Antibody Fv mutations at the surface of a bacterial DUF3168 domain-containing protein

The surface covered by the antibody on its target, a bacterial DUF3168 domain-containing protein, comprised a helix rich in alanine and glycine, the loop following it, and a neighbouring tryptophan, with arginine and aspartate side chains among them.

Target sequence: MTWQPAPILFPDAELVLTGAFRGALAAHAAADVYVSRSVPSTRRPRMLILNRDGGASNGVRDRPRIRVRVWDETDQKATDLARLVLALAPSLSAWDDRILRAEILSGPYEVAEESGQALRYALLEFHLRGEAL

Starting Fv: VH: QVQLQQPGAELVKPGASVKLSCKASGYTSRKYFMHWVKQRPGRGLEWIGRIVPGLLIIKYNEKFKSKATLTVDKPSSTAYMQLSSLTSEDSAVYYCARIDYYYGYQFRYWGQGTTVTVSS VL: QAVVTQESALTTSPGETVTLTCRSSTGAGSLGGGLNWVQEKPDHLFTGLIGGPDDRNPGVPARFSGSLIGNKAALTITGAQTEDEAIYFCALAVGADWVFGGGTKLTVL

Backbone model:
């Protein structure tokens, strides 16, 4: 029998990141921010919505590209919340040690949408550690 | 299936200190906030503060900042709250309550509370 | 300082629908992800029911639902049962702090 590397199972990126952001936001006076992978049917005043938008794995790390959407009650509040979210992203490893690195690829951008609620958009890349099976 | 175990009662003298414990048992995660809450009859619930055991990040309600000290013993999965310079105003039931932040911000698990009586 | 206001008492009957409300003096912004409904039954038995403001905790009966109406949060019990007689607290995250309402005593007769 020849040597075989152990298979690696990477975590669900959206689950890991929403959980870590909840912890980090709550520690920075922002526990009133709704954090999820889906915009709820009843919109919240303050929301952080994360969705995977690609990214590759290389057998050692998963490198999800994450669309970050931030809503708040006013344009200034949405900008401030987006700046907070981007500031917290590099430190998420403190909240979940499967998160190895964060990199801001672009943003935050002001984006108009049908709801009229103030929205900011950013694109981030995270590096996630997997678990040997 | 987390259970939070607190002693039922503490009888203490004015001017003394008391250290209340809250021991977690069952399946437990490091990814939680442990909160402390005071209940007096007719006064509702007052939030005292919270600690993040894995990171030792602590926030107090300003009202309790000089009264309460929150700590954690990680090996025993036990959170503590020390109350200092006790007066009759500190006679109350004190609860630990836990938010597992991976599941949102719900106070999912509560201890049964410790009744502190500051002797007359 | 933020104040969280709830009805002091409500009475209902088995099978009826009852709605409890929760209002923050700081307005609707604090009625988001940190909003909680907690039930206290006799002998200091606390159970978390709902967070954020309509996410029911696992194991909580479907008759409990949460919603937002303007700058108020609501807990609705659809088809109340006798075991629902309890005190119901709402809690809000306000900045870095948590604030509890005074609690609503629900009587089911």
């Amino acid at each position: 029998m020849t040597w075989q590397p152990a298979p690696i199972l990477f975590p669900d990126a959206e689950l890991v990141l929403t959980g870590a952001f909840r912890g980090a936001l709550a520690a920075h006076a922002a526990a009133d921010v709704y954090v999820s992978r889906s915009v709820p049917s009843t919109r919240r005043p303050r929301m952080l919505i994360l969705n995977r938008d690609g990214g590759a794995s290389n057998g050692v790390r998963d490198r999800p590209r994450i669309r970050v959407r931030v809503w708040d009650e006013t344009d200034q509040k949405a900008t401030d919340l987006a700046r907070l979210v981007l500031a917290l992203a590099p430190s998420l490893s403190a909240w979940d040690d499967r998160i190895l690195r964060a990199e801001i690829l672009s943003g935050p951008y002001e984006v108009a949408e049908e709801s009229g609620q103030a929205l900011r958009y950013a694109l981030l890349e995270f590096h996630l550690r997997g678990e040997a099976l | 299936q987390v259970q939070l175990q607190q002693p039922g009662a503490e009888l203490v003298k004015p001017g003394a200190s008391v250290k209340l414990s809250c021991k977690a048992s069952g399946y437990t995660s490091r990814k939680y906030f442990m909160h402390w809450v005071k209940q007096r009859p007719g006064r509702g619930l007052e939030w005292i503060g919270r600690i993040v055991p894995g990171l030792l990040i602590i926030k107090y309600n300003e009202k309790f900042k000089s009264k309460a000290t929150l700590t954690v013993d990680k090996p025993s999965s036990t959170a503590y709250m020390q109350l200092s310079s006790l007066t009759s105003e500190d006679s109350a039931v004190y609860y630990c309550a836990r938010i597992d932040y991976y599941y949102g911000y719900q106070f999912r698990y509560w201890g049964q509370g410790t009744t502190v009586t500051v002797s007359s | 300082q933020a104040v969280v206001t709830q009805e002091s008492a409500l009475t209902t009957s088995p099978g009826e629908t009852v709605t409890l409300t929760c209002r923050s003096s700081t307005g609707a912004g604090s009625l988001g992800g940190g909003l909680n409904w907690v039930q206290e039954k006799p002998d200091h038995l606390f159970t978390g029911l709902i967070g954020g403001p309509d996410d029911r905790n696992p194991g909580v009966p479907a008759r409990f639902s949460g919603s937002l109406i303007g700058n108020k949060a609501a807990l609705t019990i659809t088809g109340a049962q006798t075991e629902d007689e309890a005190i119901y607290f709402c809690a809000l995250a306000v900045g870095a702090d948590w604030v509890f309402g005074g609690g609503t005593k629900l009587t089911v007769l």

All structures were modelled, and every binding outcome was a prediction drawn from them, not a measurement. Numbering ran sequentially along each chain, without an antibody scheme. Binder residues are marked VH or VL, and unmarked residues belong to the target. Each candidate was made from the best design so far, the baseline, and compared with it.

1. VH R30D + VL G33D greatly reduced predicted binding. VH Arg30 had made no lasting target contact, whereas VL Gly33 in CDR-L1 had shared a backbone hydrogen bond with Asp32. The candidate could not be placed reliably on the target. A new carboxylate beside Asp32 may have been repelled, but the two mutations were not separated.

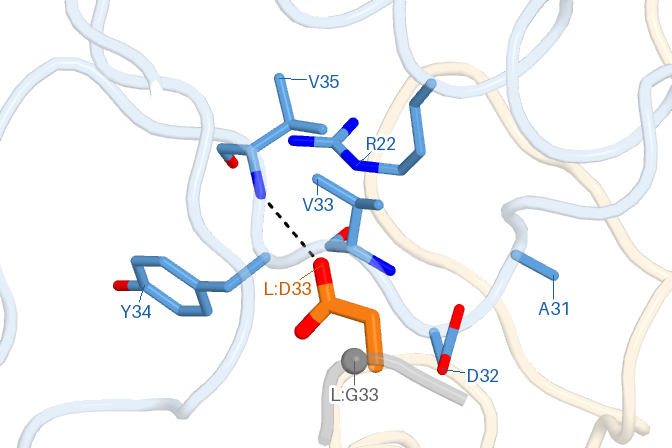
VL G33D near Arg22, Asp32 and Tyr34, with the old side chain in gray, the new one in orange and target residues in blue. Dashes in these pictures mark polar contacts in a single prediction; the text counts only contacts that most of the models share.

2. VH G104S + VL P53G improved predicted binding and became the baseline. VH Ser104, like the glycine before it, only grazed Arg22, while VL Gly53 in CDR-L2 gave up the proline's packing against Arg44. Elsewhere, VH Tyr101 gained a backbone hydrogen bond to Arg22, VH Ile57 reached Ala27, and VH Lys31 no longer lay near the like-charged Arg98, although some favourable contacts were lost. The benefit was probably indirect and could not be assigned to either mutation.

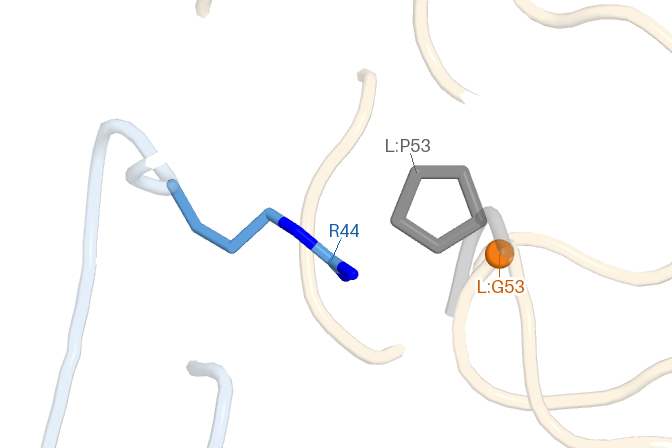
VL P53G beside Arg44.

3. VL G33K came out behind in the prediction. The lysine lay against Val33 and Tyr34, but the backbone hydrogen bond with Asp32 disappeared and a positive charge now sat near Arg22. Repulsion and the lost bond plausibly outweighed the added packing.

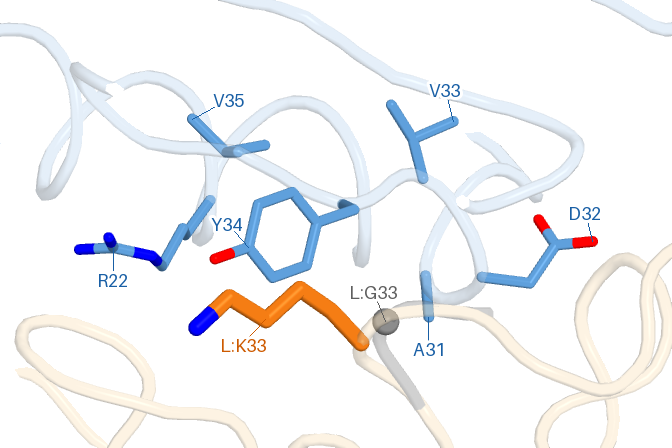
VL G33K with Arg22, Asp32, Val33 and Tyr34.

4. VH Y105E + VL G29K gave a far poorer predicted binder. VH Tyr105 in CDR-H3 had covered Arg22, Ala26 and Ala31 and hydrogen-bonded to the Arg22 backbone. Glutamate lost that bond and the Ala26 contact, while VL Lys29 packed against Glu73, which the glycine had scarcely reached. Placing opposite charges near each other apparently did not replace the ring's fit, though either mutation could have contributed.

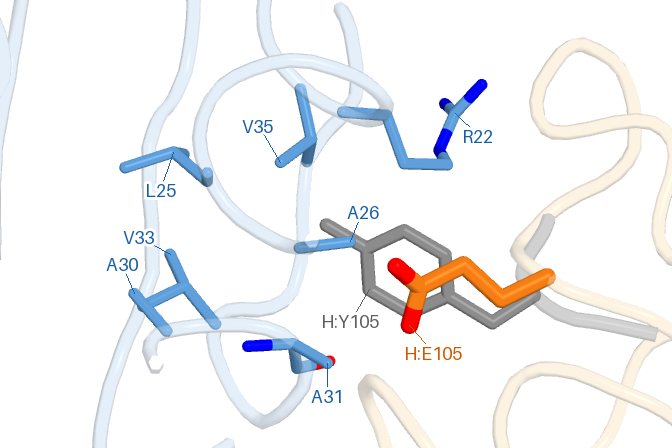
VH Y105E near Arg22, Ala26 and Ala31.

5. VH Y105W was predicted to destabilize the complex. Tryptophan kept the packing against Arg22, Ala26 and Ala31 but lacked the hydrogen bond to the Arg22 backbone. This suggested that the site favoured tyrosine's hydroxyl or smaller size as well as an aromatic surface.

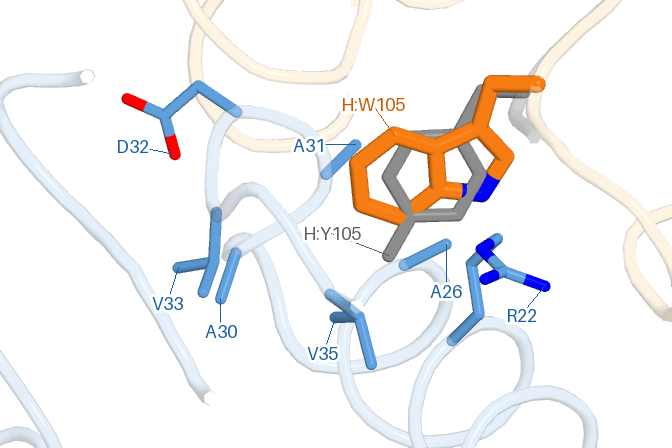
VH Y105W alongside Arg22, Ala26 and Ala31.

6. With VH F33V, the Fv was much less likely to bind, by the model. VH Phe33 in CDR-H1 had spanned Gly23, Ala26 and Trp95, and the valine candidate had no dependable binding geometry. A short, branched side chain probably could not fill the space over these small helix residues.

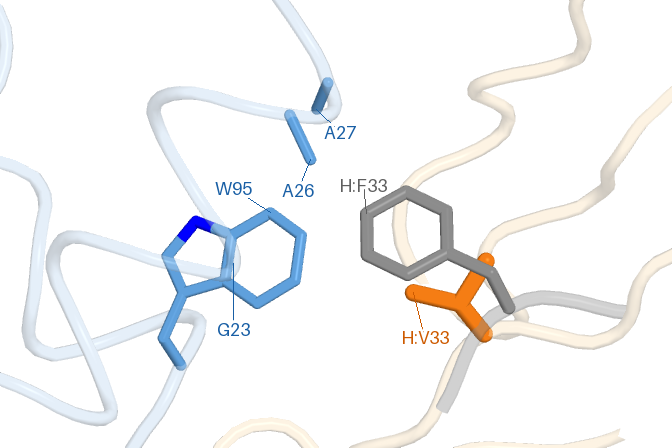
VH F33V with Gly23, Ala26, Ala27 and Trp95.

7. VH I57M + VH Y101M left predicted binding essentially unchanged and was not retained. VH Met57 in CDR-H2 kept Ala27 but lost Trp95. VH Met101 in CDR-H3 no longer packed against Gly19 or Arg22, yet preserved the Gly23 and Trp95 contacts and its backbone hydrogen bond to Arg22. A flexible hydrophobic chain seemed adequate here, although a new salt bridge from VH Arg30 to Asp97 may have offset some loss.

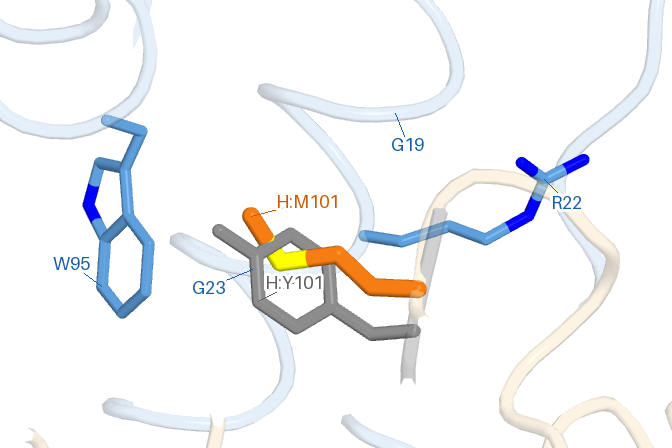
VH Y101M among Gly19, Arg22, Gly23 and Trp95.

8. Predicted binding was sharply reduced by VH R50I + VL G33S. VH Arg50 in CDR-H2 had hydrogen-bonded to the Ala26 backbone, whereas isoleucine, whose side chain has no donor, made no persistent contact. VL Ser33 exchanged the bond with Asp32 for bonds to the Val33 and Val35 backbone, and VH Tyr105 came away from Ala26 and Ala31. Either mutation may have unsettled the fit around the end of the helix.

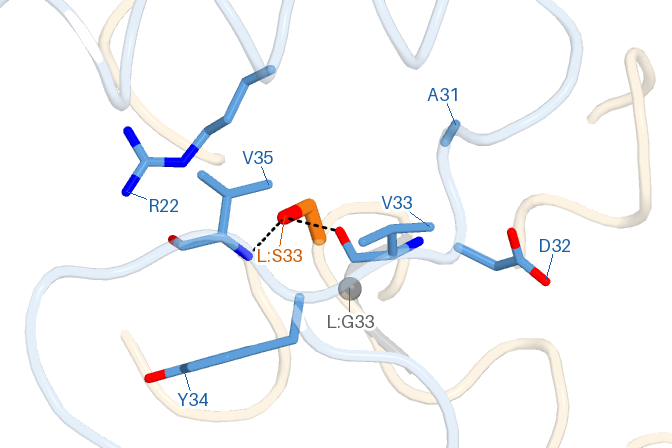
VL G33S near Asp32, Val33 and Val35.

9. VH F33L + VH Y101R finished far behind in the prediction. Both original rings had rested against Gly23 and Trp95, and no trustworthy arrangement of the complex emerged without them. Lost aromatic packing and a positive charge near Arg22 were both possible causes.

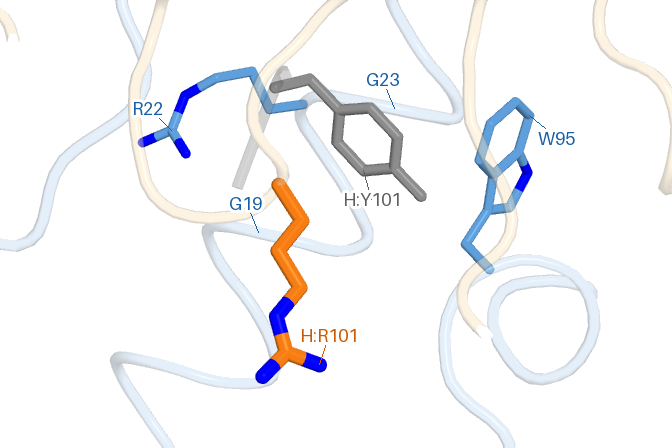
VH Y101R, overlaid on the earlier design's pose, with Gly19, Arg22, Gly23 and Trp95.

10. VH F33L + VH Y101H was a much poorer predicted binder. VH Leu33 still met Ala26 and Trp95, and VH His101 touched Trp95 and hydrogen-bonded to the Gly19 backbone, but the bond to Arg22 was gone. Neither residue covered Gly23. Because glycine leaves the helix backbone exposed, larger side chains may have been needed to reach it, although the two effects were not isolated.

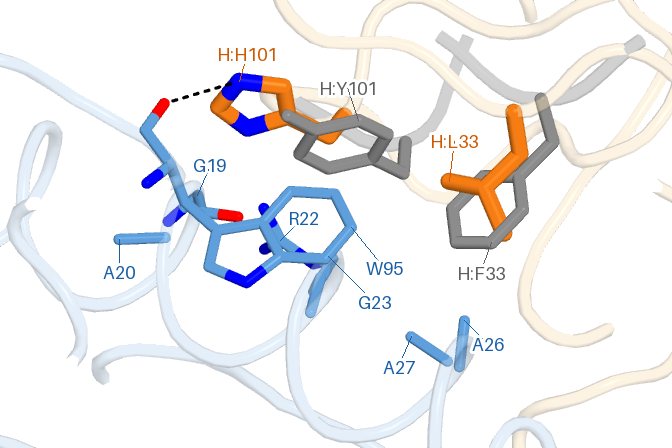
VH F33L + VH Y101H with Gly19, Gly23, Ala26 and Trp95.

11. After VH Y101F + VL G32V, predicted binding was about the same, and the baseline stood. VH Phe101 reproduced the tyrosine's contacts, suggesting that the hydroxyl was dispensable in this baseline. VL Val32, like glycine, only skimmed Asp32 and Arg44.

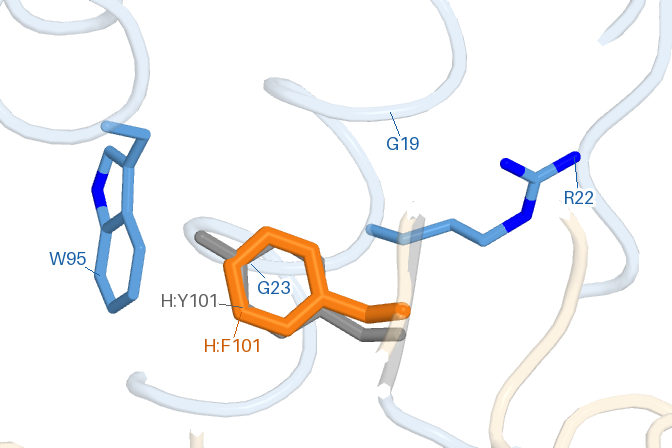
VH Y101F beside Gly19, Arg22, Gly23 and Trp95.

12. VH Y103R + VL A93L came out roughly level in the prediction and was not carried forward. VH Arg103 traded packing against Leu15 for a backbone hydrogen bond to Arg22. In CDR-L3, VL Leu93 extended the alanine's contact with Ala31 to Asp32, while VL Ala96 lost Ala29. Gains and losses may have cancelled.

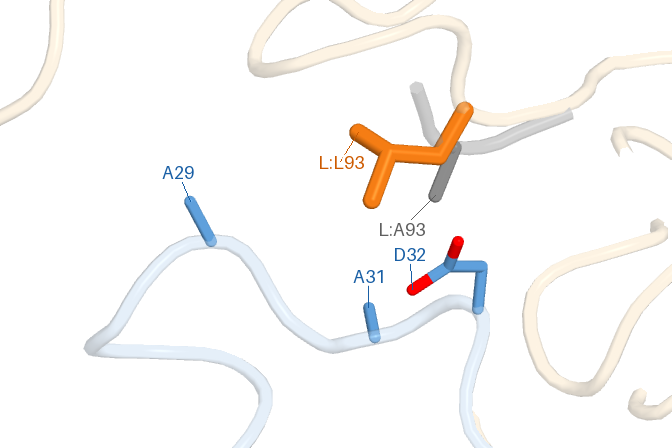
VL A93L near Ala29, Ala31 and Asp32.

13. VH S104N + VL G32Y reduced predicted binding. VH Asn104 remained marginal to Arg22, and VL Tyr32 lost even the glycine's faint contacts. Nearby, VL Gly33 and VL Gly34 lost their backbone hydrogen bonds with Asp32 and Ala31, respectively. The bulky tyrosine may have reshaped this glycine-rich loop, but a role for the asparagine was not excluded.

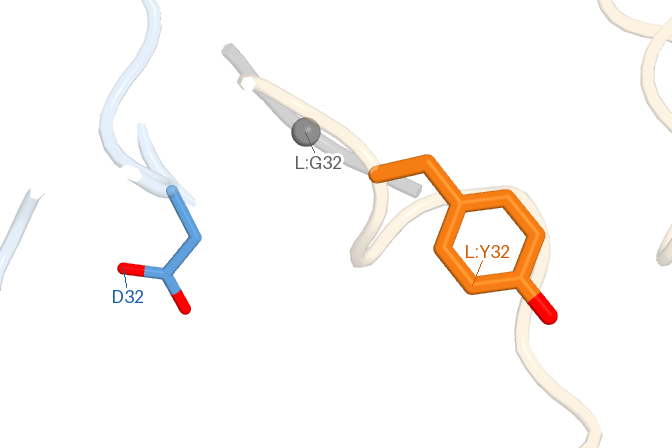
VL G32Y with target Asp32.

14. VH Y103P was predicted to stabilize the complex and became the new baseline. Proline gave up the tyrosine's packing against Leu15 and formed a backbone hydrogen bond to Arg22, while VH Tyr102 lost its own. VH Tyr102 gained packing and a hydrogen bond at Val16, and VH Arg50 bonded to the Ala27 backbone. Since VH Arg103 had also bonded to Arg22 without a net gain, the advantage may have come from proline restraining CDR-H3 in a suitable shape.

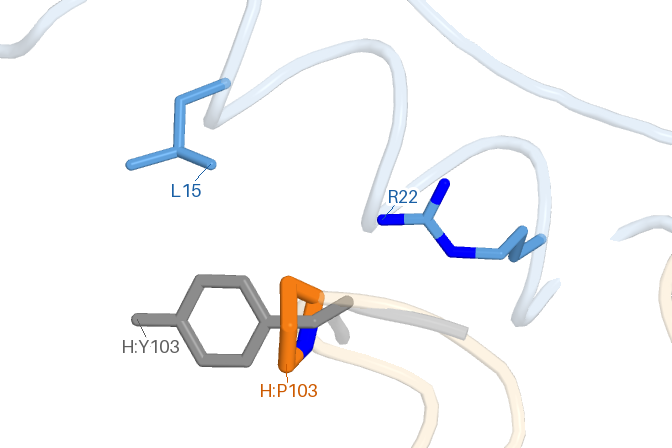
VH Y103P with Leu15 and Arg22.

15. VH Y101W made binding less likely, by the model. Tryptophan kept the tyrosine's packing partners but hydrogen-bonded to the backbone of Gly19 instead of Trp95. Adjacent VH Tyr102 lost its contacts with Val16 and Ala20, suggesting that the larger ring displaced its neighbour.

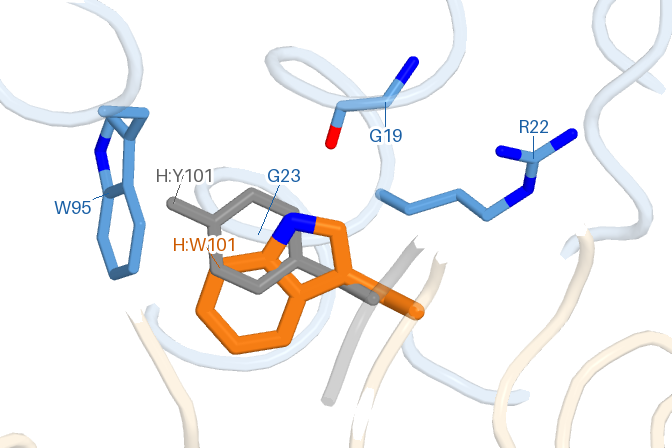
VH Y101W among Gly19, Arg22, Gly23 and Trp95.

16. VH R30N + VH V52D was predicted to destabilize the complex severely. VH Asn30 removed a positive charge near Arg98, but VH Asp52 hardly reached Trp95, against which the valine had packed. VH Phe33 also lost Gly23, and VH Arg50 and VH Ile57 lost Ala27. A carboxylate in this hydrophobic cluster was the likelier cause, though it was not tested alone.

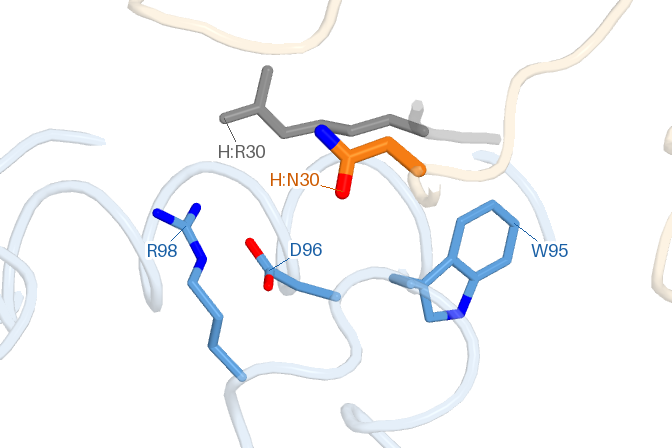
VH R30N near Trp95, Asp96 and Arg98.

The best design overall was candidate 14, carrying VH Y103P + VH G104S + VL P53G. It was a far better predicted binder than the starting Fv, and its interface was modelled with confidence.

Final Fv: VH: QVQLQQPGAELVKPGASVKLSCKASGYTSRKYFMHWVKQRPGRGLEWIGRIVPGLLIIKYNEKFKSKATLTVDKPSSTAYMQLSSLTSEDSAVYYCARIDYYPSYQFRYWGQGTTVTVSS VL: QAVVTQESALTTSPGETVTLTCRSSTGAGSLGGGLNWVQEKPDHLFTGLIGGGDDRNPGVPARFSGSLIGNKAALTITGAQTEDEAIYFCALAVGADWVFGGGTKLTVL

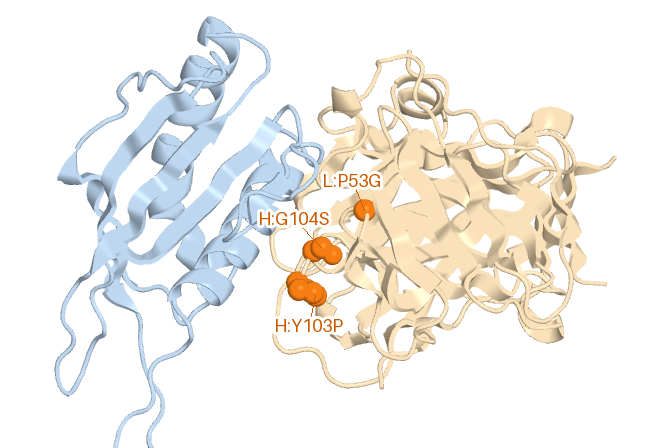
The whole final complex, with the target in pale blue, the binder in pale orange and side chains that differ from the start as orange spheres.

Taken together, the predictions favoured hydrophobic cover over Gly23, Ala26 and Trp95, provided by phenylalanine at VH 33, a nonpolar residue at VH 52, and tyrosine at VH 101, where phenylalanine or methionine also appeared tolerable. They favoured side chains able to hydrogen-bond to the target backbone, as VH Arg50, VH Tyr102 and VH Tyr105 did, along with proline at VH 103 and the pairing of VH Ser104 with VL Gly53. Near Ala31 and Asp32, they preferred a close backbone approach, with glycine kept at VL 33. They disfavoured a smaller residue at VH 33, tryptophan at VH 101 or VH 105, and lysine at VL 33. On the less certain evidence of paired mutations, they also disfavoured a bulky ring at VL 32 and acidic residues at VH 52, VH 105 or VL 33.